# Fitting a nanobody to a YCII-related domain

The target is a YCII-related domain-containing protein from Actinomycetes, possibly just one domain of it. Its site combines two helical stretches with neighboring loop and strand residues, mixing acidic side chains with small hydrophobic patches.

Target sequence: MSHFAVELVYGPDRARLEEVRPAHREYAKRLAEEGVLLAGGPWADDSGAMLVYSATDVDELRGVLDADPYTPAGVIEKVTIREWTPRTGQWL

Starting nanobody (VHH): DVQLVESGGGLVQPGGSLRLSCAASESISNIRLLAWYRQGPGEQRELVAVIFSRGFANYADSVKGRFTISRDNAKNMVYLLMSNLRPEDTAVYYCNRLGHKPWGQGTQVTVSS

Modelled complex:
């Protein structure tokens, strides 16, 4: 299992984002229950989100992101993915 | 690497049903997410359904209410039960670990009057 830090930048359609957000949150809840999403949430200004994933590789992670309701809704302007090693922290 | 082999496709009339099967070469008990995709003629491959290890499933809007994904971890099988089929469901169907390469050969479903 590898770990990935993901940053999302939301697009300009705030009404569509809020319309889809409940479905996204349900998906995120299920991913957390499966151990796929370790932590996640929007920035304080709601311009985007920071999320931490556990996946076998980046291809699986891309699939997980593509299945996120936000993605087909077209509300994500940018996705940044970086593999990282969680080492120290109260959440670990 | 686990290999996933699709089967059960065929020719079916509109309104008909089919069950697709996906046999895994290794245990799927530790695979958290499994999916069915499809690719129609001249189209990009699209996600159809995802099943989580604990049985929760998510579906593309175009198939919601008509298709059911399931998994049998003991038999290393994933299934897609398709009902009320329409001509636009015509595609090669693929079983996959959420877009993980390589893809299998797929199984052809043709819905024709």
């Amino acid at each position: 299992m590898s770990h990935f830090a993901v940053e999302l930048v939301y697009g300009p359609d705030r009404a569509r984002l809020e319309e889809v957000r409940p479905a996204h949150r349900e998906y995120a809840k299920r991913l957390a229950e499966e151990g796929v999403l370790l932590a996640g949430g929007p920035w304080a200004d709601d311009s985007g989100a920071m999320l931490v994933y556990s996946a076998t590789d980046v291809d699986e992670l891309r699939g997980v992101l593509d299945a996120d309701p936000y993605t087909p809704a077209g509300v994500i302007e940018k996705v940044t993915i970086r593999e990282w090693t969680p080492r120290t922290g109260q959440w670990l | 690497d686990v290999q996933l082999v699709e089967s059960g496709g065929g020719l079916v009339q509109p309104g008909g049903s089919l069950r697709l099967s996906c046999a895994a070469s290794e245990s799927i008990s530790n695979i958290r997410l499994l999916a069915w995709y499809r690719q129609g003629p001249g189209e990009q491959r699209e996600l159809v359904a995802v099943i989580f290890s604990r049985g929760f499933a998510n579906y593309a809007d175009s198939v919601k209410g008509r298709f059911t994904i399931s998994r049998d971890n003991a038999k290393n099988m994933v299934y897609l039960l398709m009902s009320n089929l329409r001509p636009e469901d015509t595609a090669v169907y693929y079983c996959n670990r959420l877009g993980h390469k390589p893809w299998g050969q797929g199984t052809q479903v043709t819905v024709s009057s």

All structures and outcomes here are computed predictions, not measurements. Numbering is sequential along each chain and follows no antibody scheme. Each design makes its changes in the current lead, the best binder so far, which at first is the starting nanobody.

## The three CDR loops

Binder R32, in CDR1, lies against target M1 and V36 and hydrogen-bonds to the G35 and S54 backbones. Binder F52, in CDR2, rests on target Y27, R30, L31 and E34. Does R32L/F52Y retain, exceed or fall short of the current lead's predicted binding?

It falls far short, and the binder cannot be placed reliably. Leucine lacks arginine's hydrogen-bond donors, and tyrosine's hydroxyl may crowd the helix, so either change could be responsible.

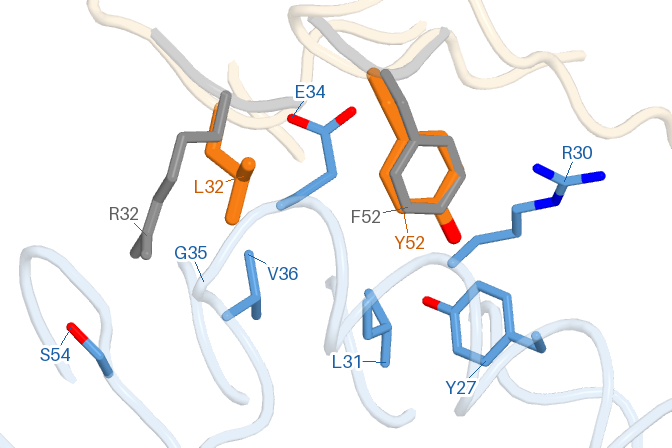
R32L/F52Y is laid onto the earlier pose, with old side chains gray, new ones orange and target residues, including Y27, E34, V36 and S54, blue. Here and below, any dashes link polar atoms that lie close in one sampled model; only those that persist from model to model count as bonds in the text.

Binder S53 hydrogen-bonds to target E34 through both backbone and side chain, while binder R97 in CDR3 only grazes target T56 and E60. If S53H/R97N were built, would it be expected to beat the current lead?

Probably not; it would fall short. H53 hardly reaches target E34 and N97 has no lasting contact, although binder R54 and H100 gain packing against target E34 and D59, respectively. The lost hydrogen bonds likely outweigh those gains.

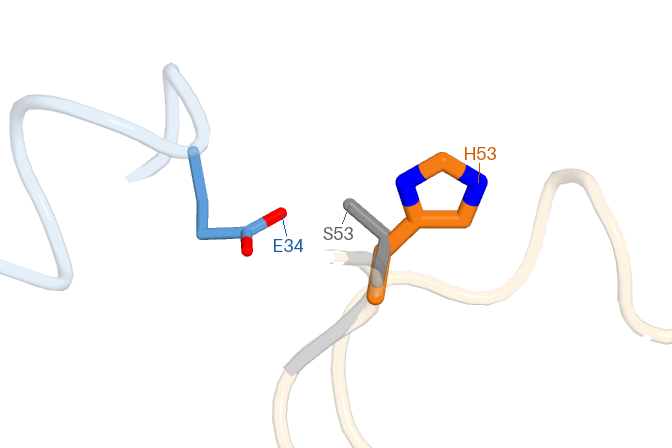
S53H is shown beside target E34.

Binder R54 hydrogen-bonds to the target's E33 backbone and, through its own backbone, to E34. Binder F56 leans on target R30. R54G/F56L: keep or toss?

Toss; predicted binding worsens. G54 keeps only the backbone bond, and L56 moves to target E33. Binder L33, A57 and N58 gain contacts, but F52 leaves target Y27 and R30, and binder S53 loses its backbone bond. A flexible glycine and a missing ring may let CDR2 settle less favorably.

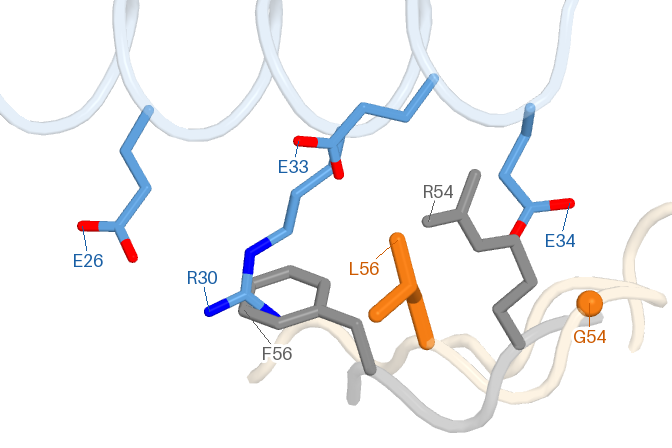
R54G/F56L appears with target E26, R30, E33 and E34.

Binder F56 covers target R30 on one helix, and binder L98 meets target G63 and V64 on the other. Should F56Y/L98Y be avoided?

Yes, predicted binding drops sharply, and no dependable arrangement emerges. Tyrosine may be too bulky for the spot leucine occupies, though the added hydroxyl at 56 could also matter.

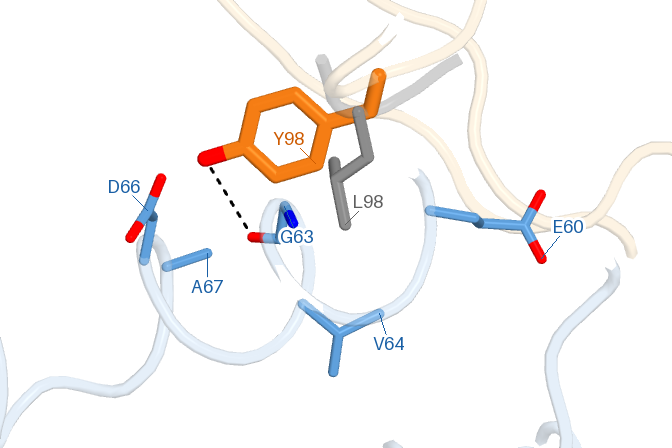
L98Y is shown with target E60, G63, V64, D66 and A67.

Binder R32 bonds to the target backbone at G35 and S54, and binder L98 covers target G63 and V64. Does R32F/L98R match, surpass or trail the current lead in modelled binding?

It trails badly, with no trustworthy placement. Both changes plausibly mismatch their surroundings: phenylalanine cannot supply the hydrogen bonds, and arginine brings charge to a nonpolar patch.

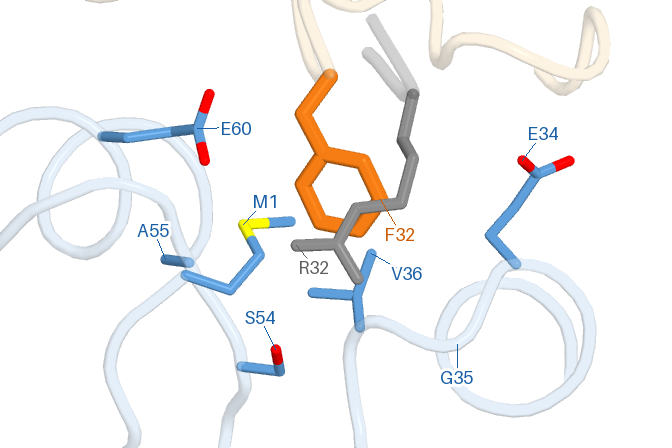
R32F appears near target M1, G35, V36, S54 and E60.

Binder V50 has no consistent target contact, whereas binder S53 bonds to target E34. Would V50G/S53A, if built, be expected to outdo the current lead?

Probably not; it would fall far short, and its docking is uncertain. Alanine removes the hydroxyl that serves the glutamate, while glycine at 50 may loosen the strand supporting CDR2.

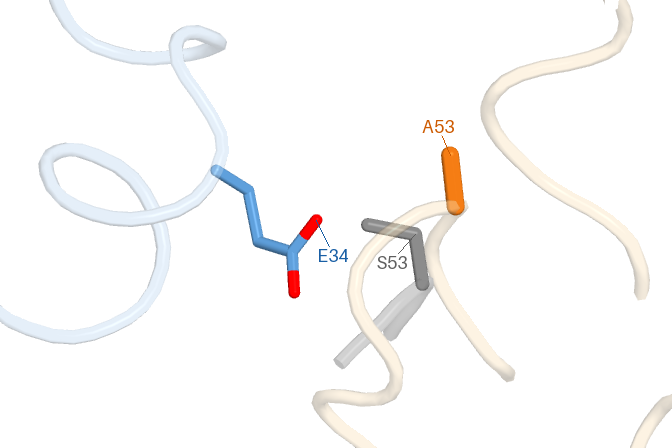
S53A is shown next to target E34.

Binder F52 sits among target Y27, R30, L31 and E34, and binder G99 just brushes target D59. F52L/G99Y: keep or toss?

Toss; computed binding worsens greatly, leaving no reliable complex to inspect. Branched leucine might fit the helix poorly, or tyrosine might disrupt a CDR3 shape that glycine permits.

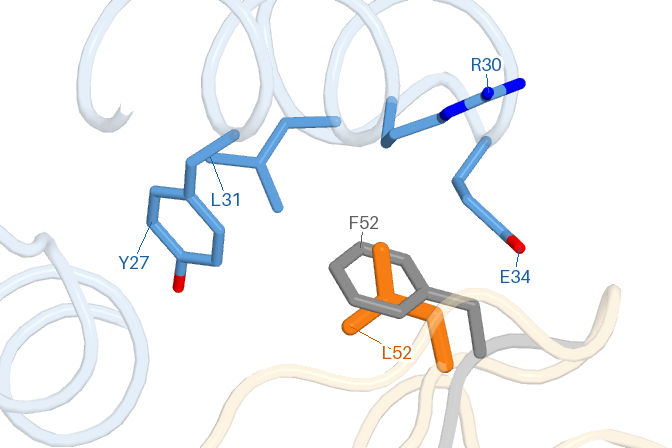
F52L appears among target Y27, R30, L31 and E34.

Binder S53 offers its hydroxyl to target E34, and binder G99 lies at the edge of target D59. Should S53N/G99D be avoided?

Yes, predicted binding drops. N53 retains only the backbone bond, although binder R54 gains packing against target E34, and binder D99 still only skims target D59. Serine's short reach seems to suit the glutamate, and an extra acid may be unwelcome on this acidic surface.

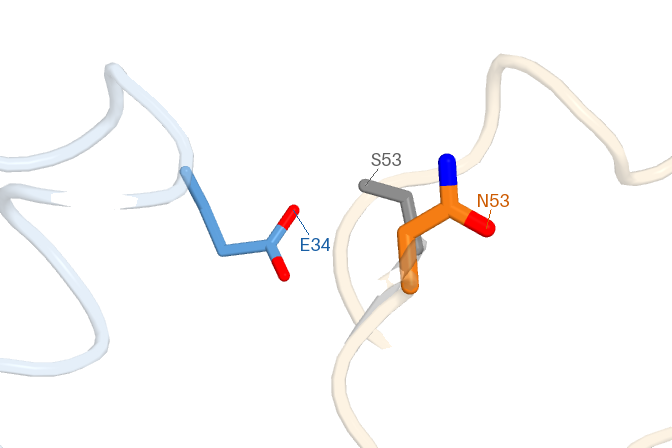
S53N is shown with target E34.

Binder R97 lightly touches target T56 and E60, while its neighbor L98 rests on target G63 and V64. Does R97G/L98D retain, exceed or fall short of the current lead's computed binding?

It falls short. D98 leaves the nonpolar patch and presses against target E60, another negative charge. Binder L33, F52 and R54 pick up packing, but F52 loses target R30 and binder S53 loses its backbone bond. Repulsion and lost hydrophobic cover are likely costs.

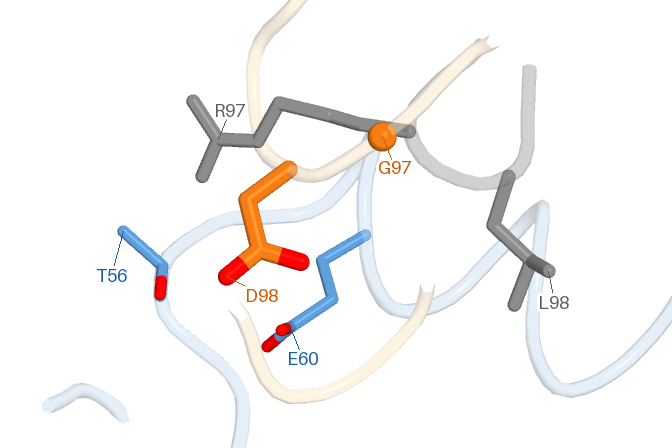
R97G/L98D is shown near target T56 and E60, with the old binder laid onto the new pose.

Binder L98 contacts target G63 and V64, and binder H100 hydrogen-bonds to target D57. Assuming L98F/H100R were built, would it be predicted to beat the current lead?

Probably not; it would lag far behind, with no well-defined position on the target. Arginine looks complementary to the nearby acids, but its length or the ring at 98 may prevent a close fit.

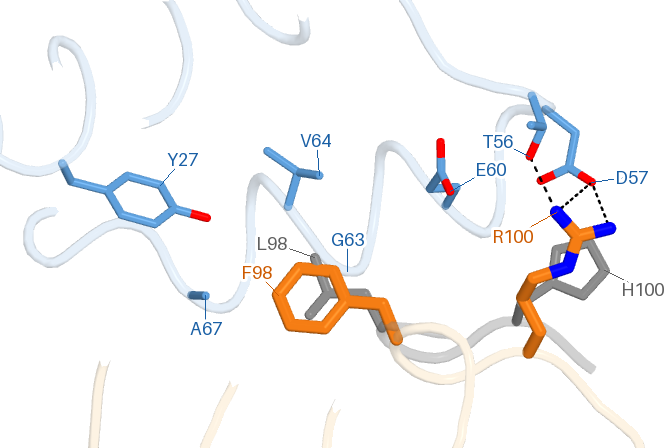
L98F/H100R appears with target D57, E60, G63, V64 and their neighbors.

Binder L33 in CDR1 only grazes target L31, V36 and V64, and binder R54 bonds to target E33 and E34. L33V/R54K: keep or toss?

Keep; predicted binding improves, and this design becomes the current lead. V33 meets target E60. K54 gives up the bond to target E33 but keeps its backbone bond to E34 and also lies against it.

Nearby, binder G55 gains a backbone bond to target E34, binder F52 shifts from target Y27 and R30 toward V36, and binder F56 takes up target Y27. Binder L47 loses target A67. A closer wrap around the glutamate may explain the gain, but neither change can be credited alone.

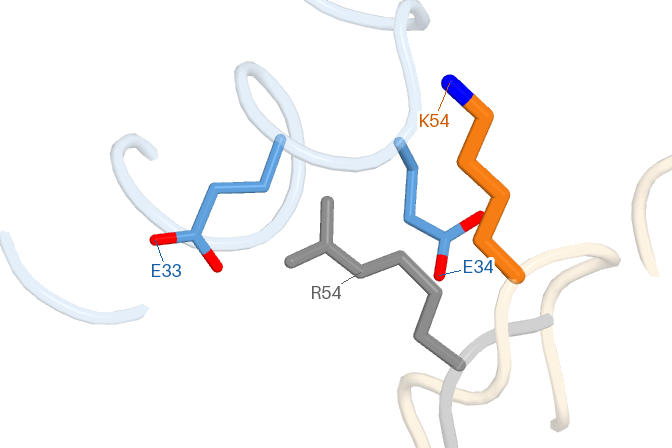
R54K is shown beside target E33 and E34.

## CDR1 and the target's exposed backbone

In the current lead, binder R32 still touches target M1 and V36 and bonds to G35 and S54, while binder L98 covers target G63 and V64. Should R32L/L98V be avoided?

Yes, modelled binding drops steeply. L32 touches target V36 and E60 without hydrogen bonds, V98 reaches only target G63, and binder H100 loses its bond to target D57. The shorter side chains appear to sacrifice both polar anchoring and packing.

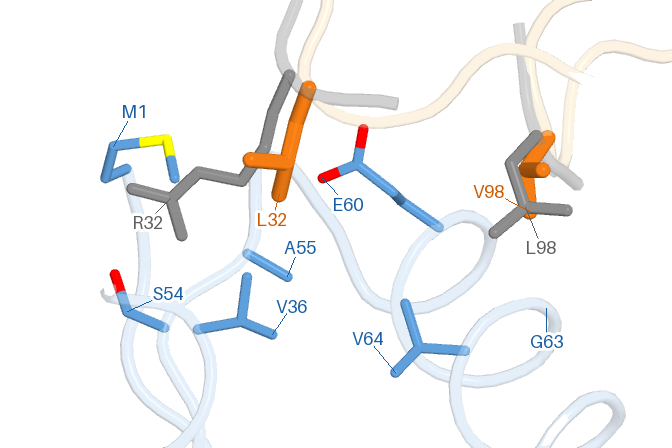
R32L/L98V appears with target M1, V36, S54, E60, G63 and V64.

Binder R32 reaches the target backbone at G35 and S54, and binder V33 rests against target E60. Does R32H/V33H match, surpass or trail the current lead in predicted binding?

It trails by a wide margin and finds no convincing placement. Adjacent rings may crowd CDR1, and histidine may not reach the backbone groups that arginine does.

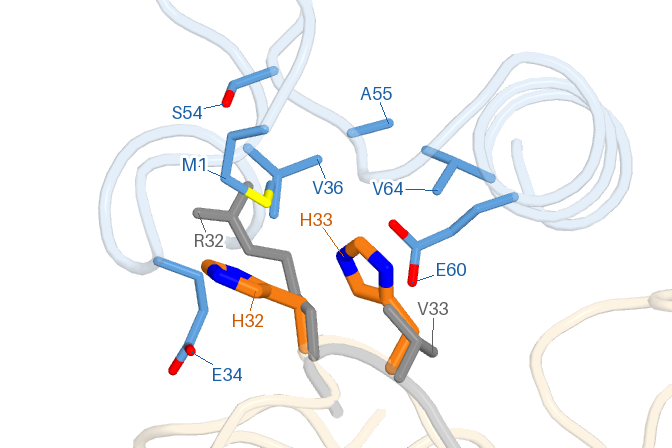
R32H/V33H is shown near target M1, V36, S54, E60 and V64.

Binder R32 engages target M1, G35, V36 and S54, while binder G99 scarcely meets target D59. If R32Q/G99N were built, would it be expected to beat the current lead?

Probably not; they would be about even, so the current lead stays. Q32 loses the bond to target G35 but preserves the other contacts and hydrogen-bonds to target E60. N99 remains peripheral, and binder H100 adds packing against target D57. This suggests that reach and hydrogen bonding matter more than charge at 32, and that glycine is not essential at 99.

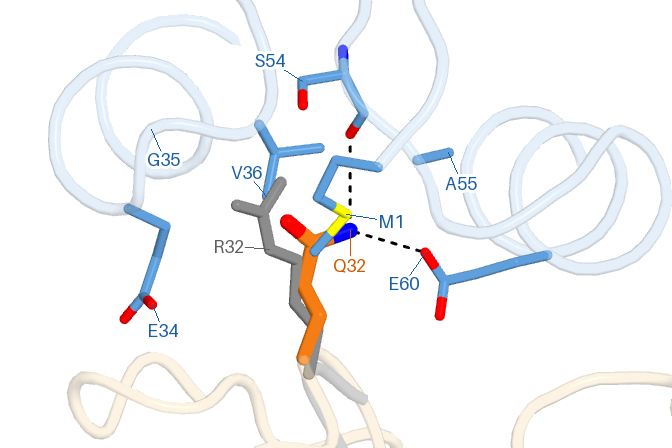
R32Q appears among target M1, G35, V36, S54 and E60.

## The target's helices and their edges

Binder F52 now lies on target L31, E34, V36 and V64, and binder L98 on target G63 and V64. F52M/L98I: keep or toss?

Keep; computed binding improves, making this the current lead. M52 fits against target Y27, R30, L31 and E34, while I98 keeps leucine's partners. Binder R32 gains a salt bridge to target E60, binder L47 regains target A67, and binder S53 bonds its hydroxyl to target E34. The recently gained contacts of binder V33, G55 and F56 disappear. Flexible methionine may let the interface seat better, though isoleucine's different branching could contribute too.

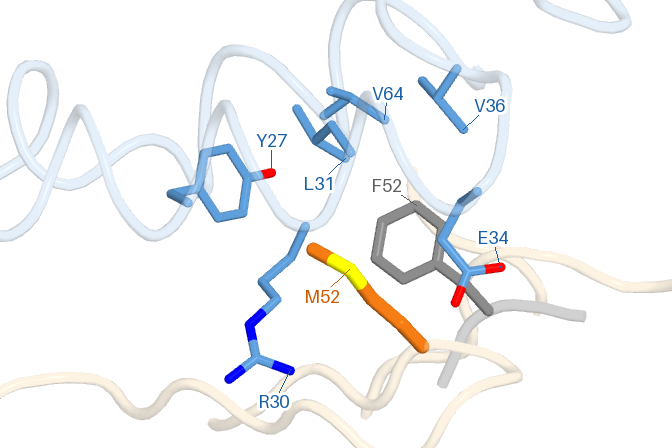
F52M is shown with target Y27, R30, L31, E34, V36 and V64.

Binder R32 now pairs with target E60 as well as the target backbone, and binder I98 covers target G63 and V64. Should R32N/I98H be avoided?

Yes, predicted binding falls heavily, and the complex is too uncertain to interpret. Asparagine, shorter than the tolerated glutamine, may lack reach, while polar histidine may suit the hydrophobic patch poorly.

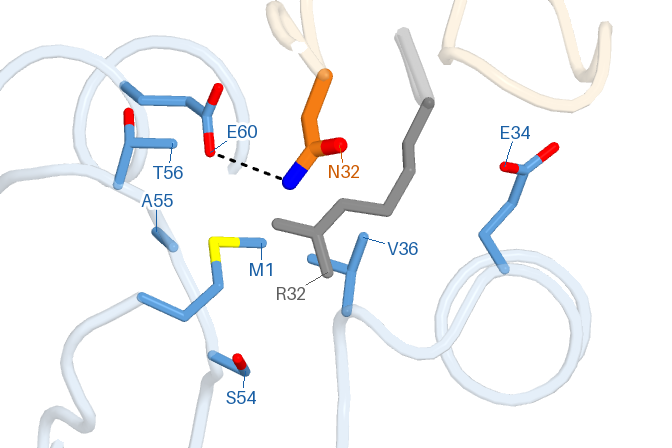
R32N appears near target M1, V36, S54 and E60.

Binder N58 only brushes target Y27, A67 and P69, and binder I98 sits on target G63 and V64. Does N58I/I98L retain, exceed or fall short of the current lead's modelled binding?

It falls far short. I58 rests on target Y27 and L98 keeps the same partners, so the contacts do not explain the loss. Since leucine serves at 98 in earlier leads, suspicion leans toward N58I, but that change is not tested alone.

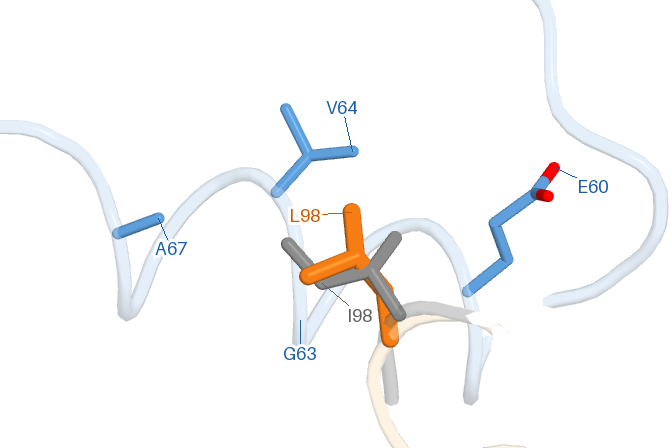
I98L is shown with target E60, G63, V64 and A67.

Binder R97 just reaches target T56, and binder G99 skims target D59 and G63. Would R97P/G99L, if built, be expected to outdo the current lead?

Probably not; it would be far weaker, with no settled docking. Neither original residue makes much contact, so the likelier problem is CDR3 shape, since proline and leucine both restrict the backbone more than the residues they replace.

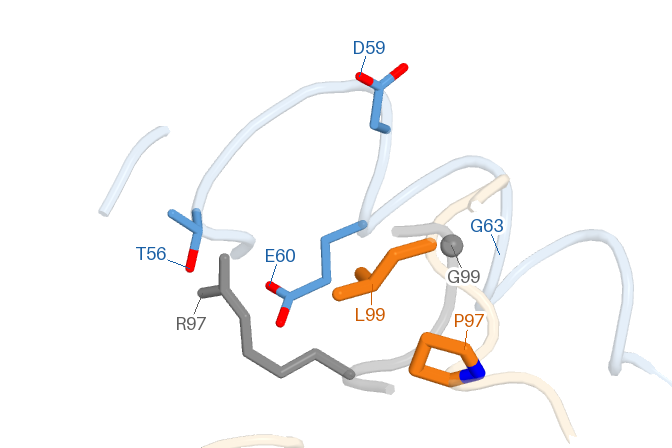
R97P/G99L appears beside target T56, D59, E60 and G63.

Binder F56 lies across target E26 and R30, and binder I98 against target G63 and V64. F56I/I98T: keep or toss?

Toss; predicted binding worsens greatly, and no credible placement remains. Isoleucine lacks the flat ring that covers those long side chains, and threonine puts a hydroxyl on a nonpolar patch, so the hold on both helices may suffer.

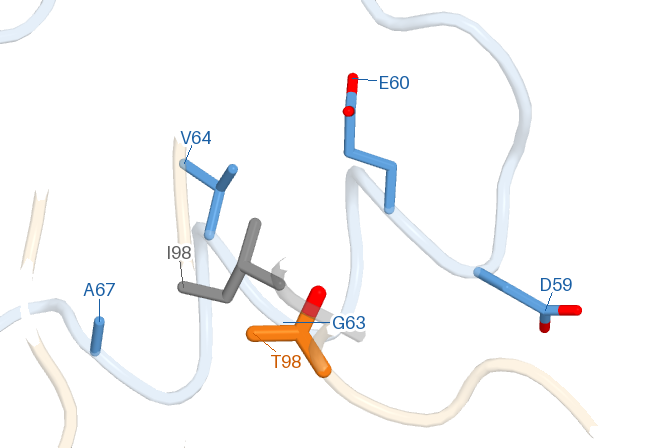
I98T is shown with target D59, E60, G63, V64 and A67.

## The whole interface

The best design carries L33V/F52M/R54K/L98I. It is predicted to bind far better than the starting nanobody, and its interface is modelled with confidence.

Final sequence: DVQLVESGGGLVQPGGSLRLSCAASESISNIRVLAWYRQGPGEQRELVAVIMSKGFANYADSVKGRFTISRDNAKNMVYLLMSNLRPEDTAVYYCNRIGHKPWGQGTQVTVSS

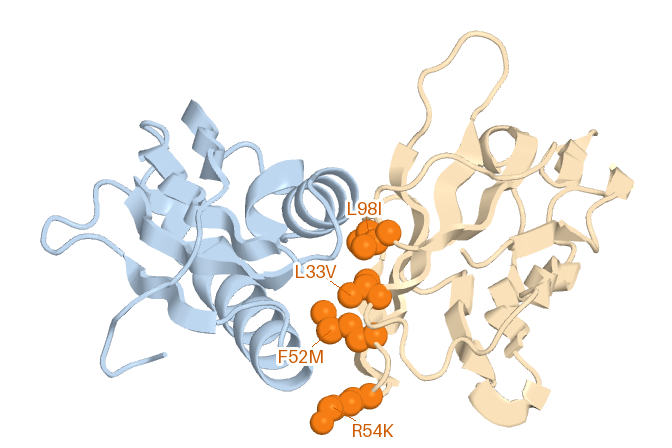
The final complex shows the target in pale blue and the binder in pale orange, with side chains that differ from the start as orange spheres.

The predictions favor a long hydrogen-bond donor at binder position 32, able to lie along target M1 and V36 while reaching the S54 backbone and E60. Arginine does this, and glutamine appears tolerated. Around target E34, they favor a small hydroxyl at binder 53 and backbone bonds from 53 and 54, with lysine at 54 succeeding alongside valine at 33.

On the helices, they favor flexible methionine at binder 52 against target Y27, R30 and L31, phenylalanine at binder 56 over target R30, and isoleucine or leucine at binder 98 on target G63 and V64. Binder H100, bonded to target D57, and framework L47, against target A67, complete the interface.

Because the changes come in pairs, individual cautions remain inferences. The predictions disfavor short or nonpolar side chains at binder 32, replacing serine at 53, and aromatic, polar or undersized residues at 98. They also discourage new glycines or prolines in the loops and casual hydrophobic changes at lightly contacting positions such as 58 and 99.